# Reading a Nanobody Interface on a PH Domain

A phenylalanine sits on a strand at the center of this site, its ring available to a binder, with lysines and an arginine close by. A partner must therefore offer nonpolar surface to the ring and suitable chemistry to the positive charges around it. The target is a YokE-like PH domain-containing protein from Clostridia, and the binder is a nanobody, a single antibody domain that makes contact mainly through three loops, CDR1 to CDR3.

Target sequence: MDFAMSVLKEDENILASLKCNLKSFIDFTIVDENGVLLVTDTRVLFCKYIGRNLSVVHNFDYKLITSFNLKEDDDKNKYIIFKYNGDRVKITNIQSGDILKVCEVISNKQRVL

Starting nanobody sequence: QVQLVESGGGLVQAGGSLRLSCAASGYLFNVFAFGWFRQAPGKEREGVAAMSSDGGRTLYADSVKGRFTISRDKGKNTVYLQMDSLKPEDTATYYCAAFDDSDDSKDFVHWGQGTQVTVSS

Folding the sequences together gives this model.
């Protein structure tokens, strides 16, 4: 996570993160990538590694995240599904991170908005 | 198992029209969003047109707005791309894609094999 500072704004803090795959189709952009979901005090980022650096793939505004759900597949593996401005986003293959904290932060940020 | 088969490509003169079809297998047609993409030799694949799973939202690339129309036929499980006023720069392989928009599945995308469109001057 030390490389995350290169993608954050000044005074932006990471509240939770997941090492995972993201699948989305937003505005003709197809993402099916392994990377890091960063849940910050201002937004949600999905980033992939390019060499030793992180590159932002998605910048999600909390107020446009709807229908956020934590799910389990038949093998008891957890995954996350939500809509972003009406488009489906799926977080799968969660390899590490605090899933419950991610869900808590997103829920709390949407309640304030 | 979803399969997509594109058809309707071919050679056409500039200013002409083609209608591409994407026949989708089966039982999940109503839970998919659809997109048409194209790739010319030496270029990156680009989105052309897309339609939400309920058909209520469509999106077009700026380069094709007013010339191309995406539509679907629920009874035939088929998505179409009507291409009018074709230009040489529309020459590409066109791909249909289906995106799983359901809220209880982690499945994502299925691609067709592509159909060639060639627009001559």
């Amino acid at each position: 996570m030390d490389f995350a500072m290169s993608v954050l704004k000044e005074d932006e803090n990471i509240l939770a993160s997941l090492k995972c795959n993201l699948k989305s189709f937003i505005d003709f952009t197809i993402v099916d990538e392994n990377g890091v979901l960063l849940v910050t005090d201002t937004r949600v980022l999905f980033c992939k590694y390019i060499g030793r650096n992180l590159s932002v793939v998605h910048n999600f505004d909390y107020k446009l995240i709807t229908s956020f759900n934590l799910k389990e597949d038949d093998d008891k593996n957890k995954y996350i599904i939500f809509k972003y401005n009406g488009d489906r986003v799926k977080i799968t293959n969660i390899q590490s991170g605090d899933i419950l904290k991610v869900c808590e932060v997103i829920s709390n940020k949407q309640r304030v908005l | 198992q979803v399969q997509l088969v594109e058809s309707g490509g071919g050679l056409v003169q500039a200013g002409g029209s083609l209608r591409l079809s994407c026949a989708a297998s089966g039982y999940l047609f109503n839970v998919f969003a659809f997109g048409w993409f194209r790739q010319a030799p030496g270029k990156e694949r680009e989105g052309v047109a897309a339609m939400s799973s309920d058909g209520g939202r469509t999106l077009y690339a700026d380069s094709v707005k007013g010339r191309f129309t995406i539509s679907r036929d629920k009874g035939k499980n088929t998505v179409y791309l009507q291409m009018d006023s074709l230009k040489p720069e529309d020459t590409a392989t066109y791909y249909c894609a289906a995106f799983d928009d359901s809220d209880d599945s982690k499945d994502f995308v299925h691609w067709g094999q592509g159909t060639q469109v060639t627009v001559s001057s």

Residues are numbered sequentially along each chain, not by an antibody scheme. The structures and outcomes are computed, not measured: each change was judged by how a structure prediction model rated the resulting interface. Whether any of these designs binds in reality is unknown.

## The starting interface

The central ring is the target's F25. In the starting model, the binder's F37, A50, F99 and F108 packed against it, and F37, F99 and W111 also reached the target's I30. Charge pairs surrounded this core: binder R57 with target D87, D100 with K90, D101 with K83, and K106 with D73.

## The tip of CDR3, beside Y79 and K90

The first variant combined D104S and S105I, both in CDR3. In the parent sequence, D104 made only slight contact with the target's Y79 and I81, while the backbone of S105 hydrogen-bonded to K90. Per the model, binding after D104S and S105I moved upward relative to the parent sequence, and both edits were carried forward. I105 now packed on Y79 and T92, and the backbone of S104 bonded to K90, although K106 lost its salt bridge with D73. Isoleucine probably helped by offering Y79 more nonpolar surface than serine could, but the two edits were not separated.

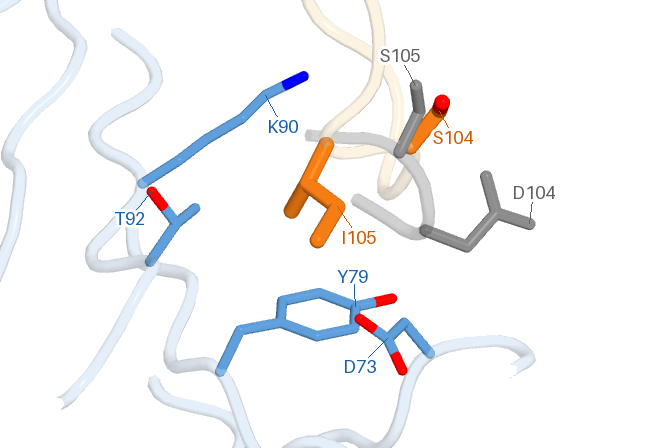
S105I and D104S near target residues D73, Y79, K90 and T92, with the old side chains in gray, the new ones in orange and the target's residues in blue. These views use one predicted model apiece and draw its polar contacts as dashes; the text follows the consensus of the predictions, so the two can differ.

## CDR2 and position 101

The next variant paired S52H in CDR2 with D101L in CDR3. S52 had no steady contact, whereas the backbone of D101 hydrogen-bonded to the target's R88. S52H with D101L, predicted call: far worse. The parent sequence stayed as it was. H52 did reach F25 and D87, and L101 packed on R88 and K90, but the binder settled differently: F37 left F25 and I30 for F28, and D100 lost its backbone bond to K90. The loss may reflect that shift more than either new side chain.

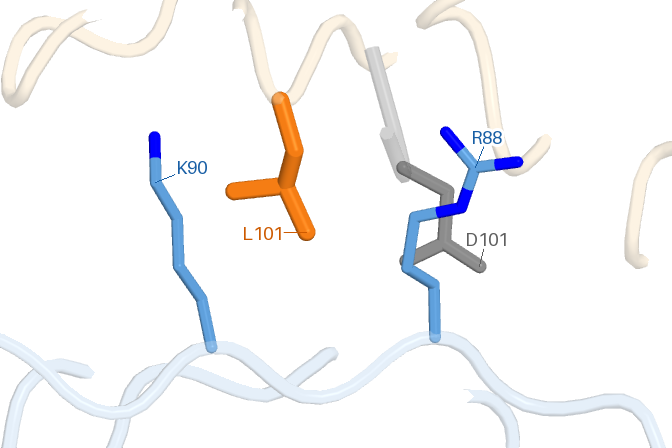
D101L near target residues R88 and K90.

Two neighboring CDR2 edits followed, S53A and D54G. Neither S53 nor D54 had a steady contact in the parent sequence. The predicted consequence of S53A and D54G for complex formation was a loss, and neither was kept. A53 still touched nothing steadily, and G54 came only lightly against G86 and D87. The pose moved again: F32 gained packing on S24, F25 and I30, while F37 left F25 and I30 and R57 lost its salt bridge with D87. With gains and losses so mixed, the contacts do not clearly explain the result.

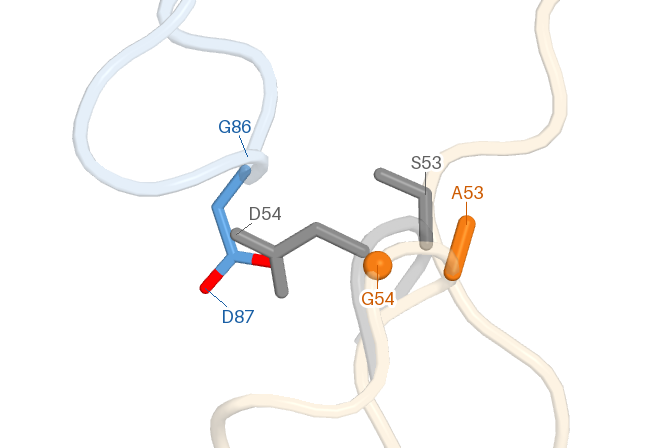
D54G and S53A near target residues G86 and D87.

D54G was then combined with D101L. As before, D54 had no steady contact and the backbone of D101 bonded to R88. When D54G and D101L were introduced into the parent sequence, predicted binding declined sharply, and both were dropped. The backbone of G54 now bonded to D87, L101 packed on K23 and K90, and F32 reached F25, I30 and R88. Against that, F37 lost F25 and I30, and D100 lost its backbone bond to K90. The contacts alone do not account for so large a fall.

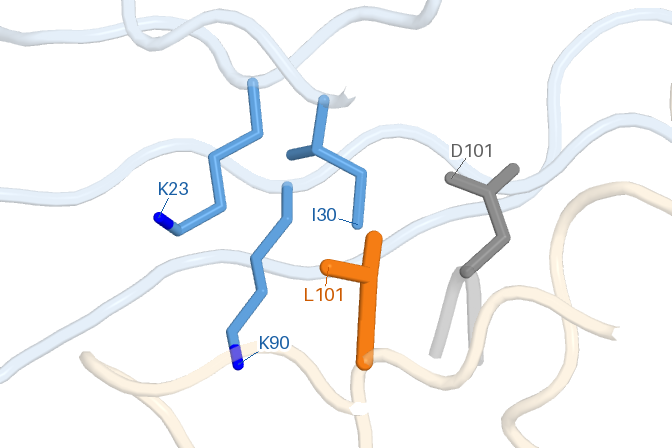
D101L near target residues K23, I30 and K90.

## The aromatic patch around F25

Three CDR3 edits came together here: F99L, D101E and S104N. F99 packed on F25 and I30, and the backbones of D101 and S104 bonded to R88 and K90 respectively. Per the model, binding after these edits moved downward relative to the parent sequence, which was retained. L99 kept both of its predecessor's contacts, and E101 formed a salt bridge with R88, but N104 held nothing steadily. D100 lost both its backbone bond and its salt bridge to K90, and only D103 formed a new charge pair there. That weakened hold on K90 is a plausible cost, though no single edit can be blamed.

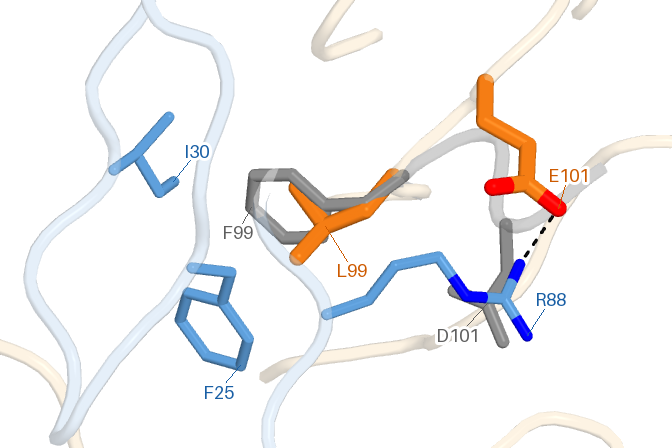
D101E and F99L near target residues F25, I30 and R88.

The following variant joined R57Y in CDR2 to F108L in CDR3. R57 paired with D87, packed on G86 and hydrogen-bonded to its backbone, while F108 packed on K23, S24 and F25. R57Y with F108L, predicted call: far worse. The parent sequence was unchanged. The model no longer placed the binder with confidence, so there are no new contacts to interpret. Tyrosine lacks arginine's positive charge and leucine lacks an aromatic ring, and either difference could have contributed.

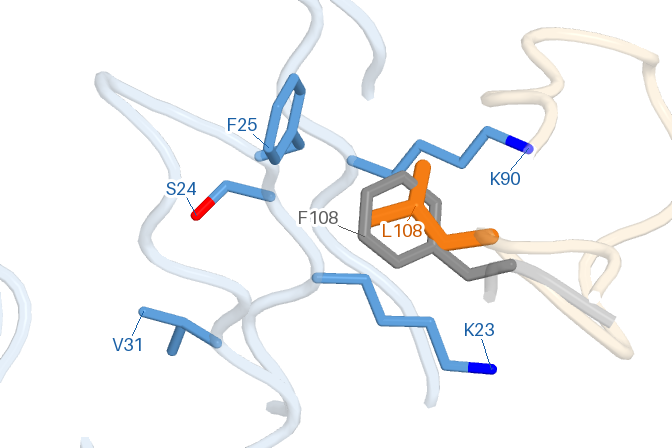
F108L near target residues K23, S24, F25, V31 and K90.

F99 was edited again, this time to histidine, alongside S104D, which restored the starting aspartate. F99 packed on F25 and I30, and the backbone of S104 bonded to K90. The predicted consequence of F99H and S104D for complex formation was a large loss, and neither was kept. Again no dependable placement emerged. Histidine is more polar than phenylalanine and so probably a poorer match for F25 and I30, but the effect of S104D cannot be separated.

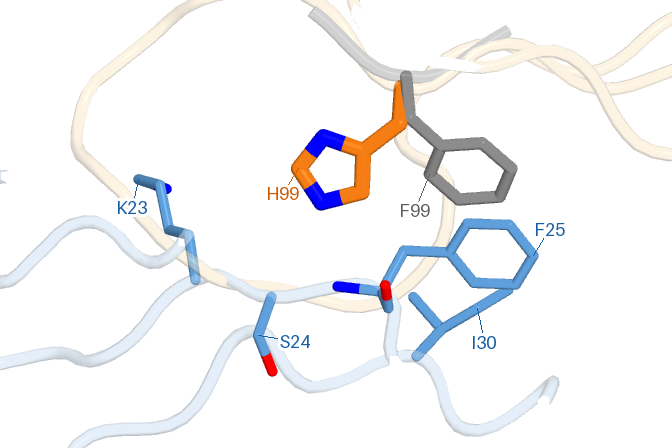
F99H near target residues K23, S24, F25 and I30.

## CDR1 and position 101

The next variant made three edits: F29D in CDR1, D54G in CDR2 and D101L in CDR3. F29 and D54 had no steady contacts, and the backbone of D101 bonded to R88. When F29D, D54G and D101L were introduced into the parent sequence, predicted binding improved, and all three were carried forward. The backbones of D29 and G54 bonded to K83 and D87, N30 hydrogen-bonded to R88, and L101 spread over K23, I30, R88 and K90. These gains came despite the loss of R57's salt bridge with D87. The same D54G and D101L pair had failed on this parent without F29D, so the improvement depended on F29D, at least in their company. A polar residue may simply suit the ground beside K83 better than an idle phenylalanine.

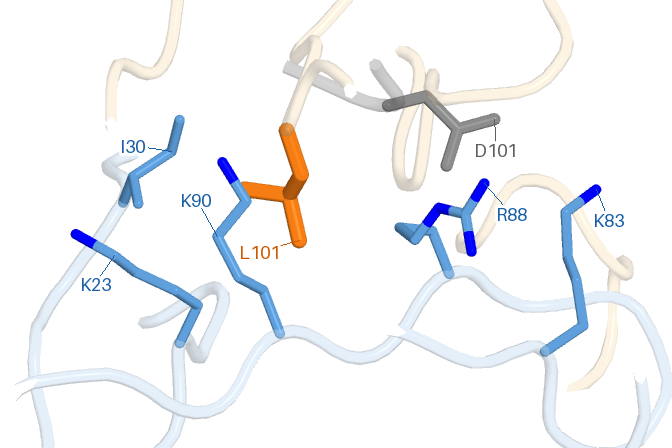
D101L near target residues K23, I30, K83, R88 and K90.

F99L then returned with L101D, which restored the starting aspartate at 101. F99 packed on F25 and I30, while L101 covered K23, I30, R88 and K90 and bonded to K90 through its backbone. Per the model, binding after F99L and L101D moved far downward relative to the parent sequence, which stood. L99 again kept F25 and I30, and D101 formed a salt bridge with R88, but the broad packing of L101 was gone and S102 lost its backbone bond to K90. One charge pair probably did not repay that lost surface, though F99L may have contributed.

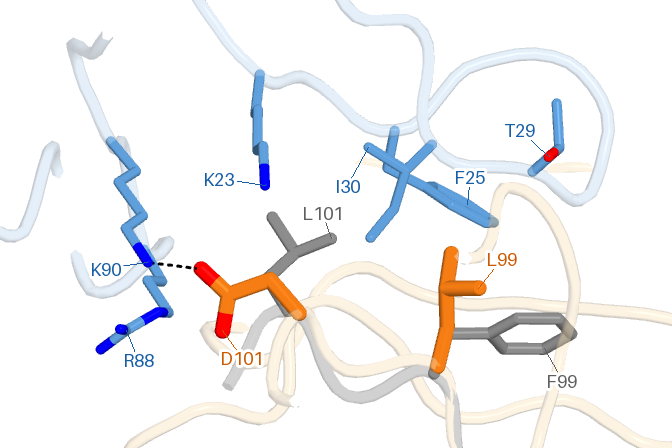
L101D and F99L near target residues K23, F25, T29, I30, R88 and K90.

Two CDR1 edits came next, N30S and A33V. The side chain of N30 hydrogen-bonded to R88, and A33 packed on F25. N30S with A33V, predicted call: better. Both were carried forward. S30 merely grazed R88, V33 still packed on F25, and the backbone of L101 gained a bond to R88. Valine's larger nonpolar side chain probably suits F25 better than alanine's, although N30S was not tested apart from it.

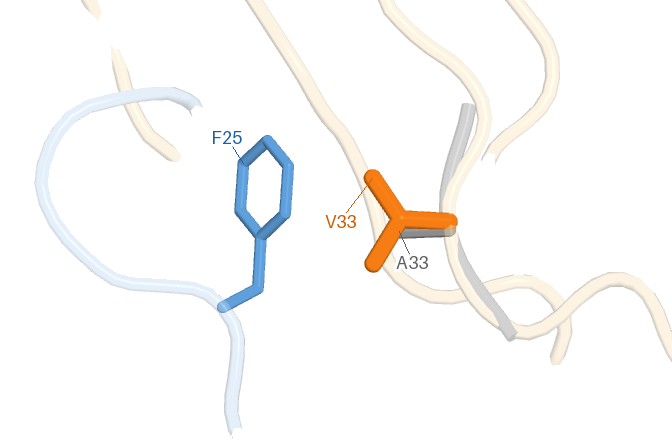
A33V near target residue F25.

## From CDR2 to the tip of CDR3

S53I and L101F were introduced together. S53 lay lightly against G86 and D87, and L101 packed on K23, I30, R88 and K90 with a backbone bond to R88. The predicted consequence of S53I and L101F for complex formation was a loss, and the parent sequence remained. I53 gained little beyond a light touch on R88. F101 packed on K23, R88, V89 and K90 but lost I30 and the backbone bond, while F32 came away from S24 and F25. Phenylalanine is bulkier than leucine and may have disturbed its neighbors.

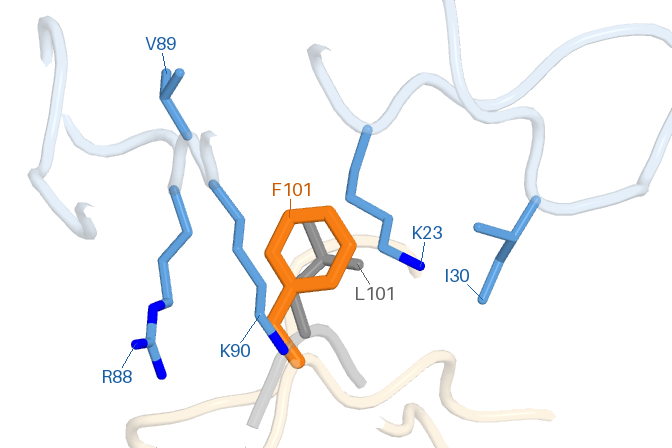
L101F near target residues K23, I30, R88, V89 and K90.

F32Y and V33Y placed two tyrosines side by side in CDR1. F32 packed on S24, F25 and I30, and V33 on F25. When F32Y and V33Y were introduced into the parent sequence, predicted binding held steady, so neither was adopted. Y32 kept S24 and F25, lost I30 and hydrogen-bonded to the backbone of K23 through its side chain. Y33 still packed on F25. Tyrosine keeps an aromatic ring while adding a polar group, which may explain the even trade.

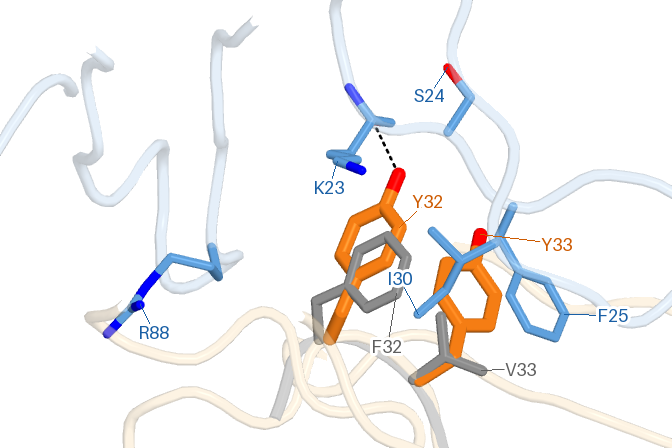
F32Y and V33Y near target residues K23, S24, F25, I30 and R88.

D29Q was paired with I105K. The backbone of D29 bonded to K83, and I105 packed on D73, Y79 and T92. Per the model, binding after D29Q and I105K moved neither up nor down relative to the parent sequence, which was kept. Q29 only skimmed K83 and R88. K105 gave up Y79 and T92 but stayed on D73 and formed a salt bridge with D75. That new charge pair may have offset the lost packing.

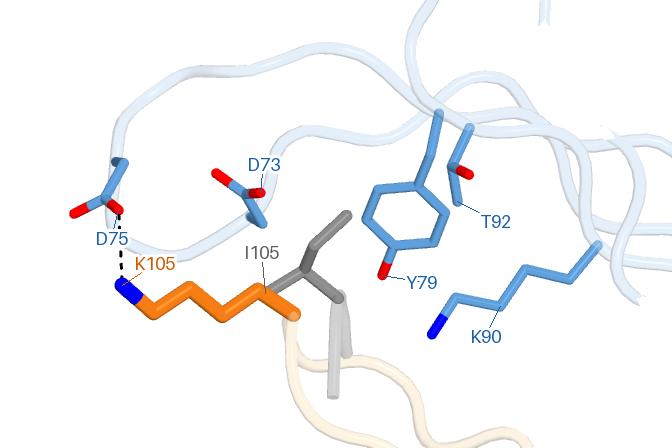
I105K near target residues D73, D75, Y79, K90 and T92.

S52Q and S104H were next. S52 made slight contact with D87, and the backbone of S104 bonded to K90. S52Q with S104H, predicted call: no real difference. Neither was adopted. Q52 still only brushed D87, and H104 kept the backbone bond to K90. Because that bond does not use the side chain, it could plausibly survive the exchange.

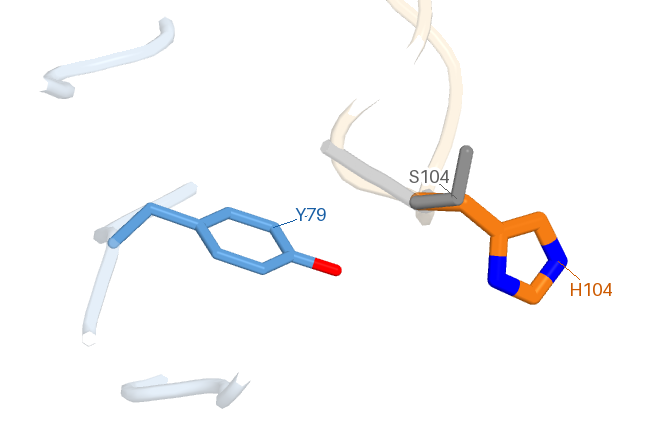
S104H near target residue Y79.

## Around F25, K23 and D87

One variant touched all three loops with F32I, A50M and D107Y. F32 packed on S24, F25 and I30, A50 on F25 and F28, and D107 formed salt bridges with K23 and K90. The predicted consequence of these edits for complex formation was a large loss, and none was kept. M50 held F25 and F28, but I32 packed only on R88, and Y107 packed on I30 without the salt bridges. Losing a negative charge between two lysines is a likely cost, though the three edits were not separated.

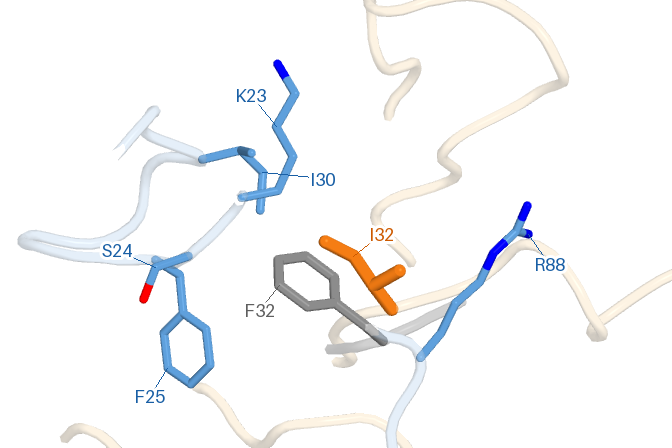
F32I near target residues K23, S24, F25, I30 and R88.

L59T in CDR2 was combined with L101F. L59 packed on F25 and F28, and L101 on K23, I30, R88 and K90. When L59T and L101F were introduced into the parent sequence, predicted binding declined, and both were dropped. T59 kept only F28. F101 retained its backbone bond to R88 but lost K90, and F32 lost S24 and I30. Threonine is smaller and more polar than leucine, a probable disadvantage beside F25, but L101F may share the blame.

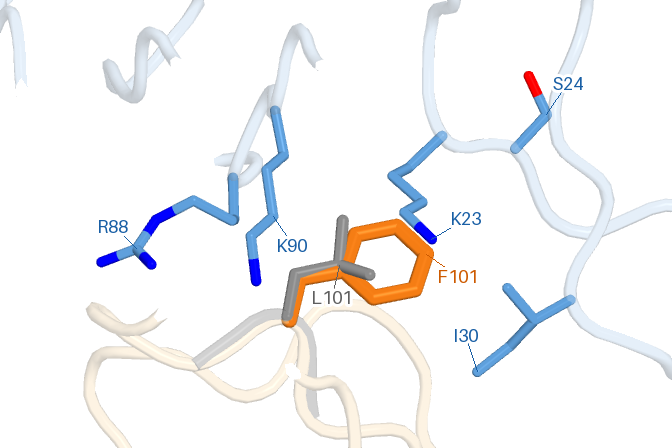
L101F near target residues K23, S24, I30, R88 and K90.

F32N, G54S and F99Y were also tried as a set. F32 packed on S24, F25 and I30, G54 bonded to D87 through its backbone, and F99 packed on F25 and I30. Per the model, binding after these edits stayed level with the parent sequence, and none was adopted. N32 exchanged its predecessor's packing for contacts with R88, S54 added a side-chain hydrogen bond to D87, and Y99 kept F25 and I30 while bonding to the backbone of F28. The new polar contacts may have balanced the packing lost at 32.

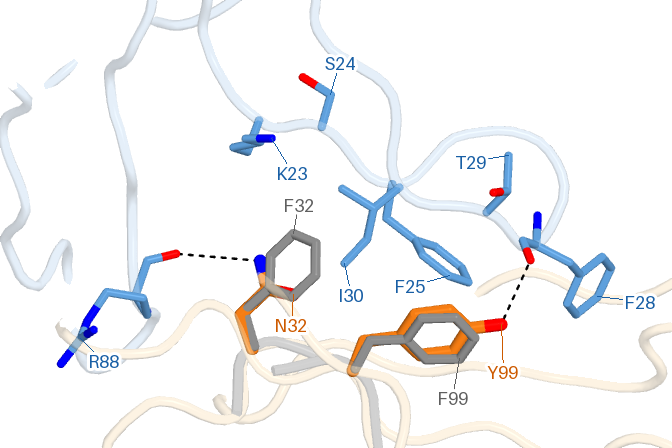
F99Y and F32N near target residues K23, S24, F25, F28, T29, I30 and R88.

## The final design

The best-rated design was the one completed by N30S and A33V. It differs from the start by F29D, N30S, A33V, D54G, D101L, D104S and S105I, and its predicted binding was far better than the starting design's.

Final nanobody sequence: QVQLVESGGGLVQAGGSLRLSCAASGYLDSVFVFGWFRQAPGKEREGVAAMSSGGGRTLYADSVKGRFTISRDKGKNTVYLQMDSLKPEDTATYYCAAFDLSDSIKDFVHWGQGTQVTVSS

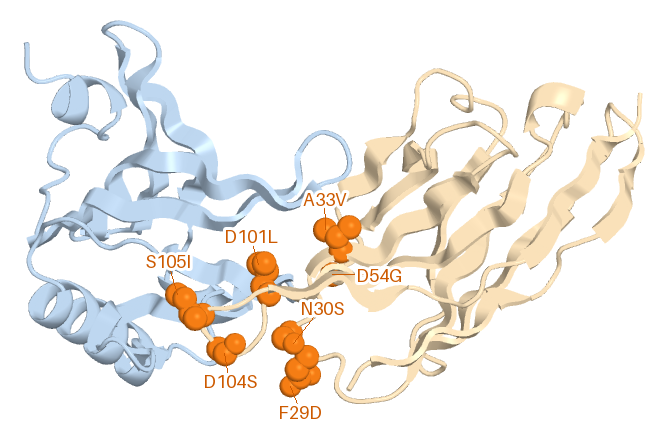
The whole final complex, with the target in pale blue, the binder in pale orange and the side chains that differ from the start shown as orange spheres.

## What this target wants from a binder

The predictions favor a nonpolar core over F25, F28 and I30, carried by V33, A50, L59 and F99, with F32 alongside. Position 99 appears to want an aromatic side chain: tyrosine was tolerated, while leucine and histidine appeared only in losing combinations. Position 32 is more flexible, since tyrosine and asparagine both held level in company.

Position 101 favors leucine, which spans K23, I30, R88 and K90, but only in the right setting: D101L failed in two combinations before succeeding beside F29D. In the later design, phenylalanine and aspartate there both accompanied losses.

Near the lysines and R88, the predictions favor keeping the acids D103 and D107, which pair with R88 and with K23 and K90. At 105, isoleucine against Y79 and T92 looks suitable, and lysine near D73 and D75 may serve as well. Position 54 favors a small residue whose backbone can meet D87, and position 29 a polar one near K83.

The changes to avoid are those that strip nonpolar surface from F25 or remove an acid from between the lysines. Because most edits were tested in groups, these remain predicted preferences, not settled rules.